The target was a phosphotyrosine protein phosphatase I domain-containing protein from Bacillota. Its binding site consisted mostly of loops, bordered by helices, and mixed hydrophobic, polar and charged side chains.

Target sequence, possibly a single domain of the protein: MRVLFVCTGNTCRSPMAEGLLKEKIRLIGKNKEAIKVSSAGLITVDGLEASEYSIEALNDRGIDIREHRSRRLTVNMIEEADLILTMTRAHKIAVTMKSEKAIGKTYTLKEYVDDTELEMDIADPFGMDMDAYLYCAEEISKALDLVISKITGELI

Starting minibinder, 86 residues: MERYLETMREEGFSEEYIEVFRDFLRRLEELREEGPSEEELVSFYRETRREVYRKFKDSGNLDELNRFLDQIEIYMIDFFEEIFDQ

Backbone model:
């Protein structure tokens, strides 16, 4: 199963989501099938490092994402993904407009986990202070606990 | 341009934000005329976010700031795709 996270730059939110989900899968231990996790961005170039604050936010959780390099989202990535999780509704629209094959497998992260709150978007911390990144990481982590349950059938 | 700005007024953005968005649009159009690279547009977007955050972070209304940054992002996504994904 291939899970693709999408945000704008692939340097702040989606690298944290990728790192967090990889760690949560590792902590479950054995799974029935390999779950492959990756990320990409809508406004980016290939090869950018993750933000220092994103690296620090995950380092506080014992997760190292210093080797992350940004990727610009391609149609091939969309087609190869089994599940696409975006940070915002605007991202979801952009992904589905880029390829019709994204329809039916693309959700915002909060939409996918059936968050009934009005706010379905994870705000972009880029350019903000460290507290914004920590808040963002916590918000993503909570949603990913529910994602794990949904895609593995494991209880959280 | 003016229609888009009026829509933002109707959504409740203050005139300070509207003028910042107007300047953003003017600068982006100047950059378009130069034939920007992907790197130049990414750099412009990132700098714009930093400038906006720095200007408004102490305004006491983070919801309005976050909504405004979302408008910048939405516009930039559409602009980036128009230029490079044709």
């Amino acid at each position: 199963m291939r899970v693709l996270f999408v945000c704008t730059g692939n340097t702040c939110r989606s690298p944290m989501a990728e790192g967090l989900l990889k760690e949560k899968i590792r902590l479950i231990g054995k799974n029935k099938e390999a779950i492959k996790v990756s990320s990409a961005g809508l406004i980016t170039v290939d090869g950018l490092e993750a933000s220092e604050y994103s690296i620090e936010a995950l380092n506080d959780r014992g997760i190292d994402i210093r080797e992350h390099r940004s990727r610009r989202l391609t149609v091939n990535m969309i087609e190869e993904a089994d599940l696409i999780l975006t940070m915002t509704r605007a991202h979801k629209i952009a992904v589905t407009m880029k390829s019709e094959k994204a329809i039916g497998k693309t959700y915002t992260l909060k939409e996918y986990v059936d968050d009934t709150e009005l706010e379905m978007d994870i705000a972009d911390p880029f350019g903000m202070d460290m507290d914004a990144y920590l808040y963002c990481a916590e918000e993503i982590s909570k949603a990913l606990d529910l994602v794990i349950s949904k895609i593995t059938g494991e209880l959280i | 341009m003016e229609r888009y700005l009026e829509t933002m007024r109707e959504e409740g953005f203050s005139e300070e934000y509207i003028e910042v968005f107007r300047d953003f649009l003017r600068r982006l159009e100047e950059l378009r005329e130069e034939g920007p690279s992907e790197e130049e547009l990414v750099s412009f977007y990132r700098e714009t976010r930093r400038e906006v955050y720095r200007k408004f972070k102490d305004s006491g209304n983070l919801d309005e700031l976050n909504r405004f940054l979302d408008q910048i992002e939405i516009y930039m996504i559409d602009f980036f795709e128009e230029i490079f994904d044709q």

All structures and changes in binding described here were computed predictions, not experimental observations. The binder's third helix ran past target I43, T11 and the loop from D124 to D129, while its fourth helix faced target T8, I43, R72, A90, H91 and K98. Each round applied a set of swaps to the baseline, the best design up to that point.

Round 1 introduced E38P, E39L and I77M, and the design ranked better. Binder position 38 gave up a salt bridge to target R72, but L39 settled against target V45, which the glutamate had only grazed. M77 kept the contact with target I43 and also reached L42 and A90. Broader hydrophobic coverage probably outweighed the lost charge pair, although no swap was tested alone. All three entered the baseline.

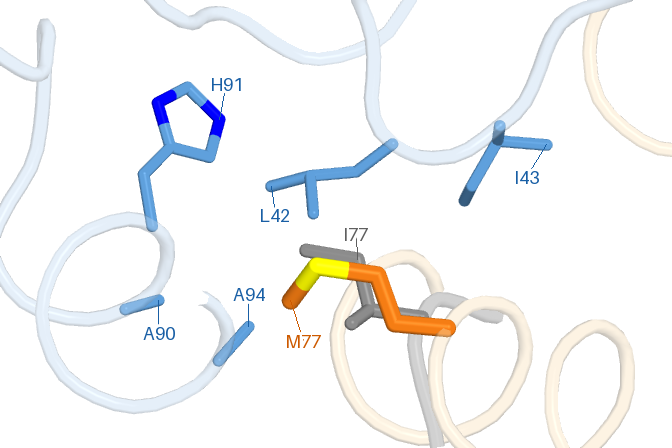
I77M beside target L42, I43, A90, H91 and A94, with the old side chain gray, the new one orange and target residues blue. Here and below, any dashes link polar atoms that lie close in one sampled model; the discussion ignores those that don't recur across predictions.

Round 2 combined Y45T, E73R and I74F and ranked far worse. In the baseline, binder Y45 rested on target T8, E73 hydrogen-bonded to target T8 and H91, and I74 lay against target A90. The variant could not be placed reliably, so its contacts offered no explanation. Repulsion between the new arginine and target R13 was one possibility.

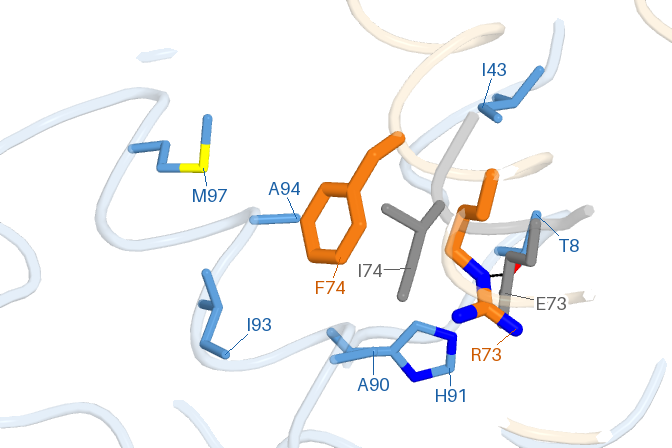
E73R and I74F with target T8, I43, A90, H91 and A94.

With V42M, R46I and R50Y, round 3 also ranked far worse. M42 extended to target L48, and Y50 exchanged packing on target F126 for a hydrogen bond to the G127 backbone. I46 still touched F126 but could not reproduce the arginine's hydrogen bond to target T11, and binder L39 and R49 lost their packing on target V45 and F126, respectively. The new contacts apparently did not repay these losses.

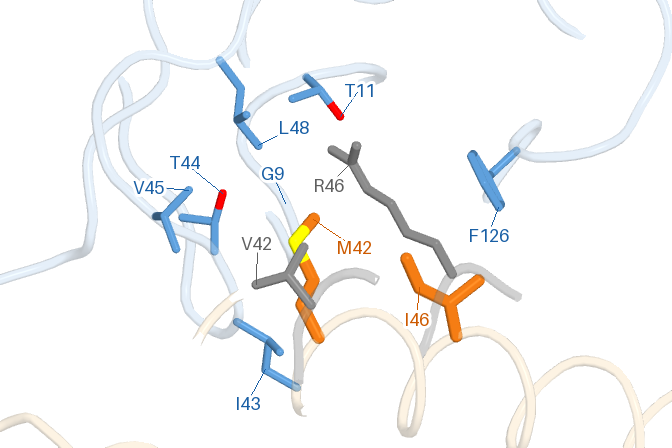
V42M and R46I near target T11, I43, T44, L48 and F126.

Y45L and E73L made the design rank worse in round 4. Position 45 shifted from target T8 to I43, and L73 lay against target T8, I43 and A90. The glutamate's hydrogen bonds disappeared, as did those from binder R49 to the target backbone. Added hydrophobic contact seemed a poor substitute in this partly polar region.

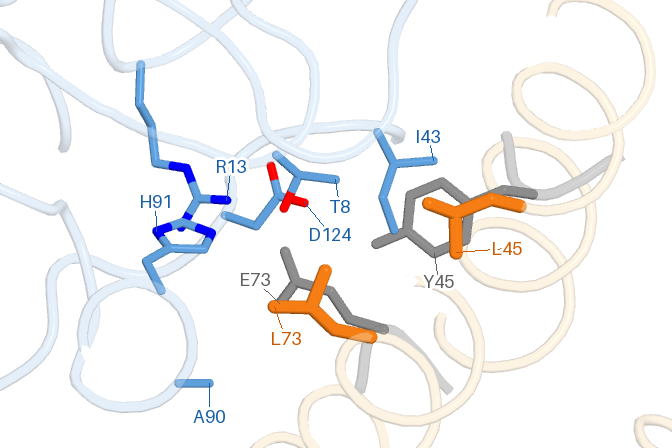
Y45L and E73L among target T8, R13, I43, A90, H91 and D124.

Round 5 tested Y45Q, E73K and F80T, which together ranked far worse. The swaps removed the aromatic rings that met target T8, I43 and R72, and again reversed the charge at binder position 73. No dependable model of the complex emerged, leaving the cause unresolved.

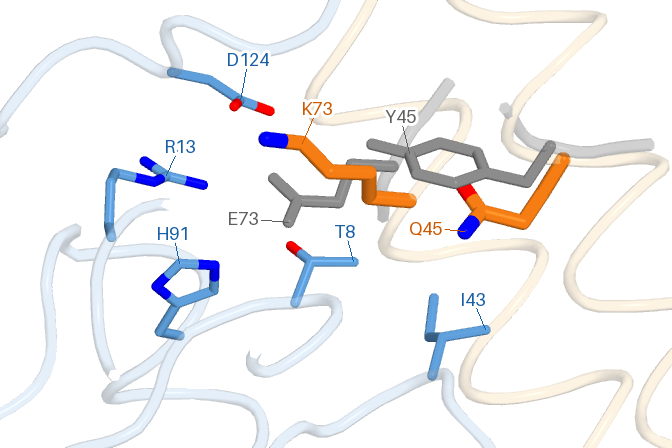
Y45Q and E73K with target T8, R13, I43, H91 and D124.

In round 6, P38E, R49M and D85F ranked worse. E38 recovered its salt bridge to target R72, whereas F85 only leaned on R72, where the aspartate had paired with both R72 and K98. M49 retained contact with target F126 but lost the D124 salt bridge and the backbone hydrogen bonds, suggesting that a nonpolar chain did only part of the arginine's work.

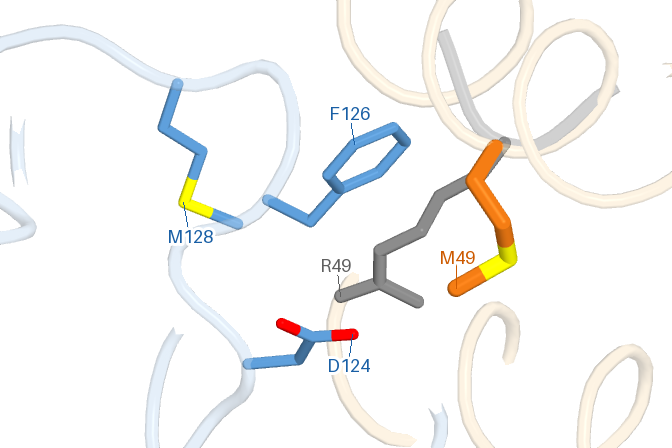
R49M beside target D124, F126 and M128.

The round 7 design, carrying L39I, R49A and F80M, ranked far worse. I39 preserved the contact with target V45. However, alanine was too short to engage target D124 and F126, and M80 merely brushed target I43, T44 and R72, where phenylalanine had sat firmly on I43 and R72. Thinning two separate parts of the interface probably explained the drop.

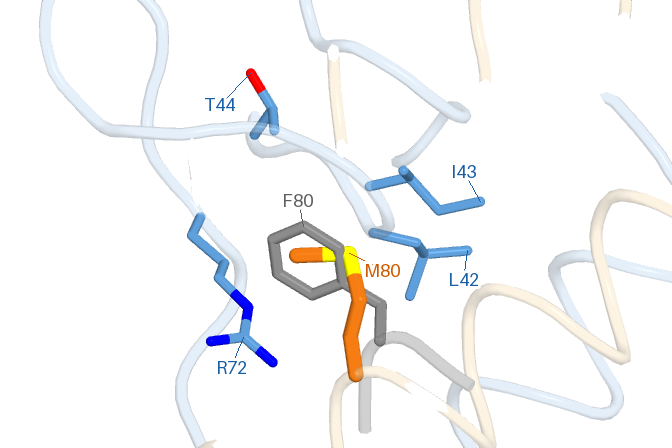
F80M near target L42, I43, T44 and R72.

Round 8 brought L39A, R46K and D85Y, and ranked worse. A39 scarcely reached target V45, and Y85 replaced the salt bridges to target R72 and K98 with packing and a hydrogen bond to R72. K46 stayed on target F126 but lost the bond to T11, so keeping the positive charge did not preserve the arginine's interactions.

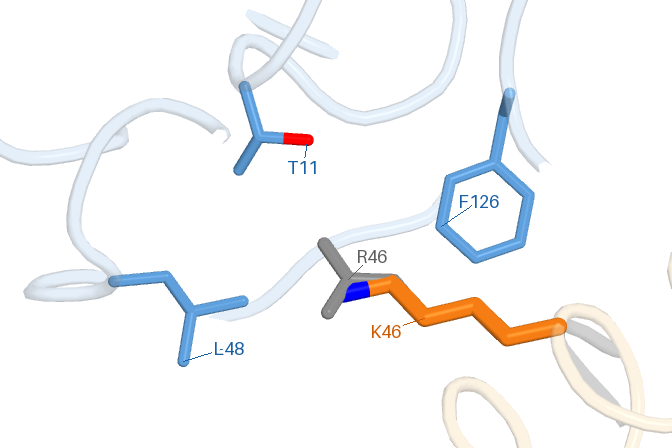
R46K with target T11, L48 and F126.

Y53H and E73Q ranked far worse in round 9. H53 still met target M128, and Q73 still hydrogen-bonded to target T8 and H91, although its packing on T8 and the backbone bonds made by binder R49 were lost. These modest changes did not readily explain so large a drop. The negative charge of E73, near target R13, may have mattered, but Y53H could also have contributed.

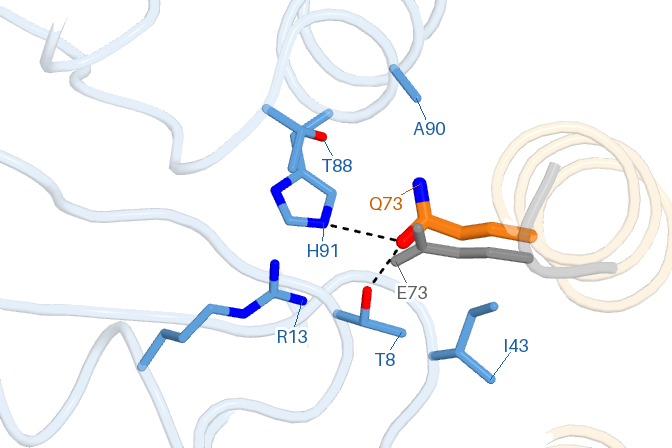
E73Q among target T8, R13, I43, T88, A90 and H91.

Round 10, comprising Y45L, R46W and F80Y, ranked worse. Y80 kept its packing and added hydrogen bonds to target R72 and the T44 backbone. W46 covered target L48 and F126 but lost the bond to T11, and L45 again moved from target T8 to I43. Losses at T8 and T11 may have masked any benefit from the new hydroxyl.

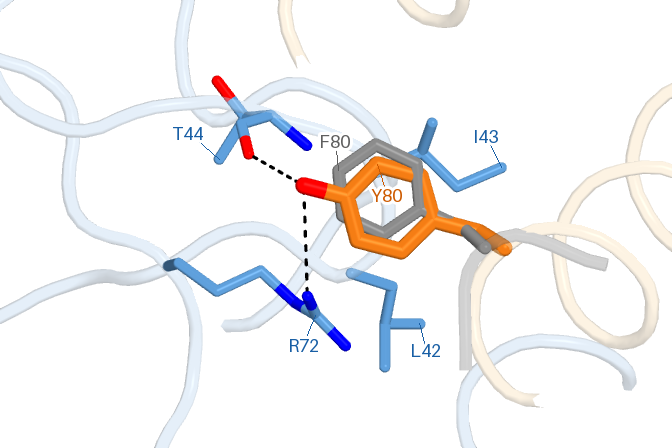
F80Y beside target L42, I43, T44 and R72.

After V42L, R46M and R49V in round 11, the design ranked far worse. L42 met target I43 and T44 as valine had, and both arginine replacements still touched target F126. Missing were the hydrogen bond to target T11 and the polar links to the D124 loop, which suggested that covering F126 was not enough.

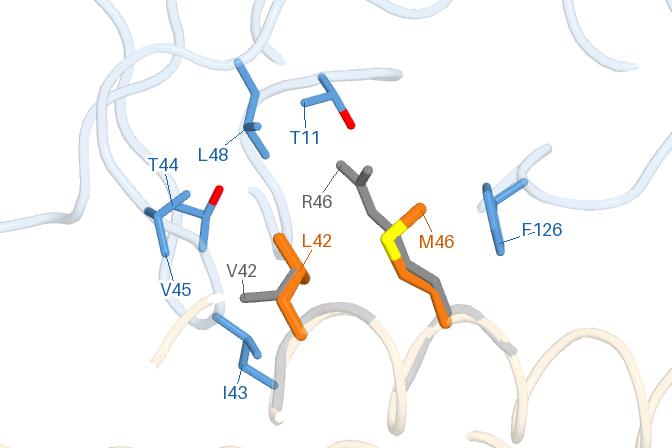
V42L and R46M near target T11, I43, T44 and F126.

Round 12 applied V42W, E73N and M77D and ranked far worse. Binder V42 and M77 had both rested on target I43, with E73 bonded to target T8 and H91, but the variant had no trustworthy bound arrangement. Crowding by tryptophan, a shorter neutral residue at 73 and a carboxylate facing a hydrophobic patch were all plausible causes.

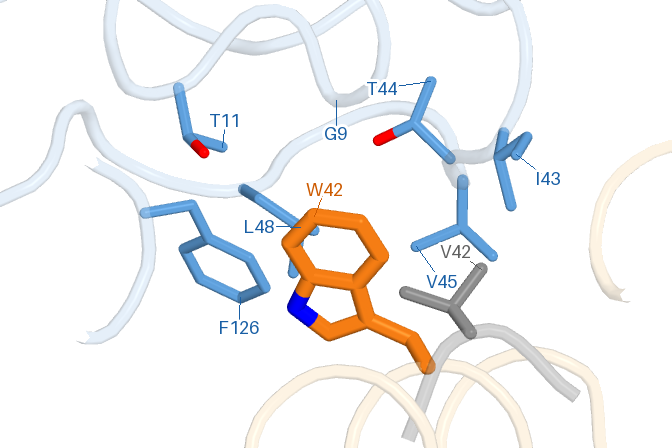
V42W with target T11, I43, T44, V45, L48 and F126.

Round 13 paired Y45N with D85S and ranked worse. N45 made only glancing contact with target T8 and I43, and S85 hardly reached target R72, forfeiting the aspartate's salt bridges. Binder R49 also lost its hydrogen bonds to the target backbone. Removing the tyrosine ring may have left this region underfilled.

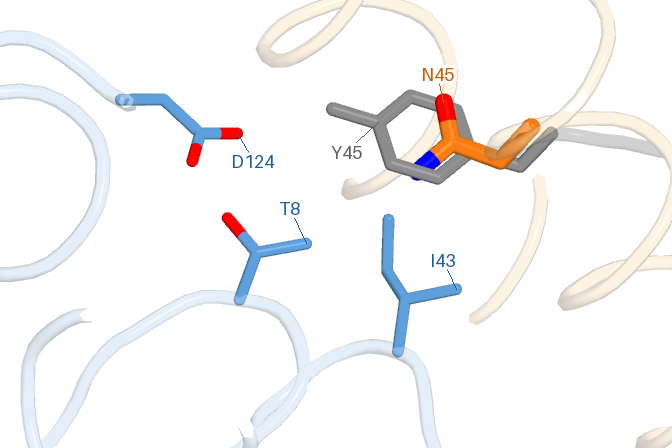
Y45N beside target T8, I43 and D124.

In round 14, L69T and D85P ranked better. Binder position 69 had no lasting target contact before or after. P85 gave up the salt bridges to target R72 and K98, and binder R49 lost its hydrogen bond to the target D124 backbone. The contacts did not explain the gain, which might have reflected a change in the binder's own shape. The result did suggest that these interactions were dispensable, and that other swaps contributed to the declines in rounds 6, 8 and 13. Both swaps joined the baseline.

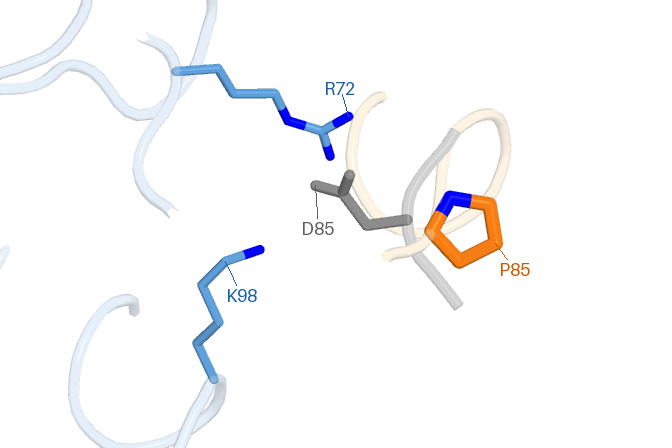
D85P with target R72 and K98.

Against this baseline, R49Y and F80N ranked far worse in round 15. Y49 lay on target F126 without the salt bridge to D124. N80 kept contact with target I43 and hydrogen-bonded to the L42 backbone, but left R72. Binder R46, E73 and M77 also lost contacts, pointing to a wider loosening of the interface.

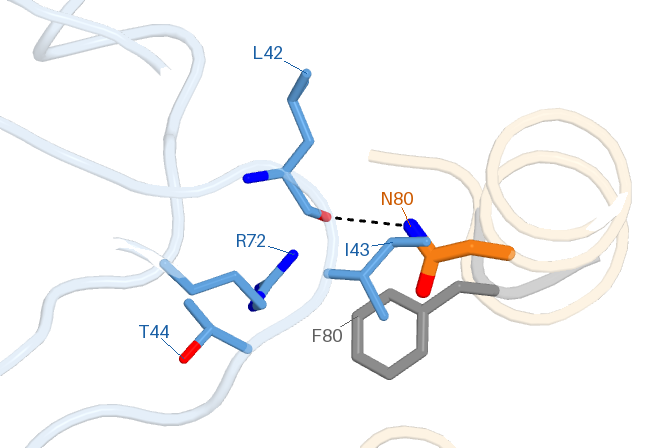
F80N near target L42, I43, T44 and R72.

The best design overall came from round 14. It carried E38P, E39L, L69T, I77M and D85P, ranked far better than the start, and had a confidently predicted interface.

Final sequence: MERYLETMREEGFSEEYIEVFRDFLRRLEELREEGPSPLELVSFYRETRREVYRKFKDSGNLDELNRFTDQIEIYMMDFFEEIFPQ

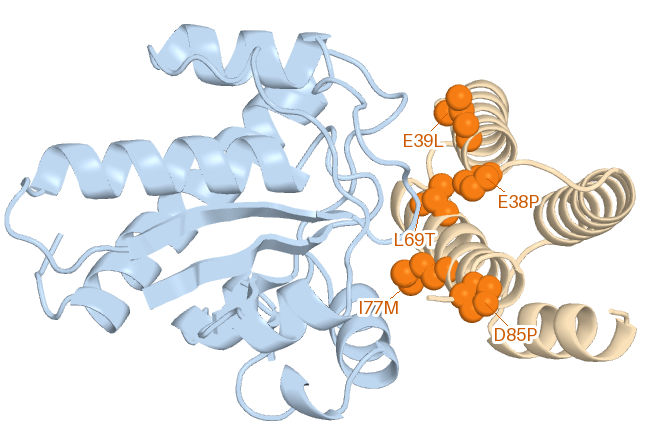
The whole final complex, with the target pale blue, the binder pale orange and side chains that differ from the start as orange spheres.

For this target, the predictions favored a binder with charged side chains at the center and hydrophobic packing alongside. Arginines at 46 and 49 each combined contact with target F126 and a polar interaction, with T11 and D124 respectively, while glutamate at 73 engaged target T8 and H91. Tyrosine at 45 covered target T8 and I43, and phenylalanine at 80 covered I43 and R72. Every design that replaced one of these five residues ranked worse, although each carried other swaps too.

Around them, the favored side chains were nonpolar and moderate in size: leucine at 39 against target V45, valine at 42 against I43 and T44, and methionine at 77 across L42, I43, A90 and A94. Salt bridges from binder positions 38 and 85 appeared expendable. The predictions argued against neutralizing or reversing the charge at 73, shrinking the aromatic residues at 45 and 80, and trading the central arginines for packing alone.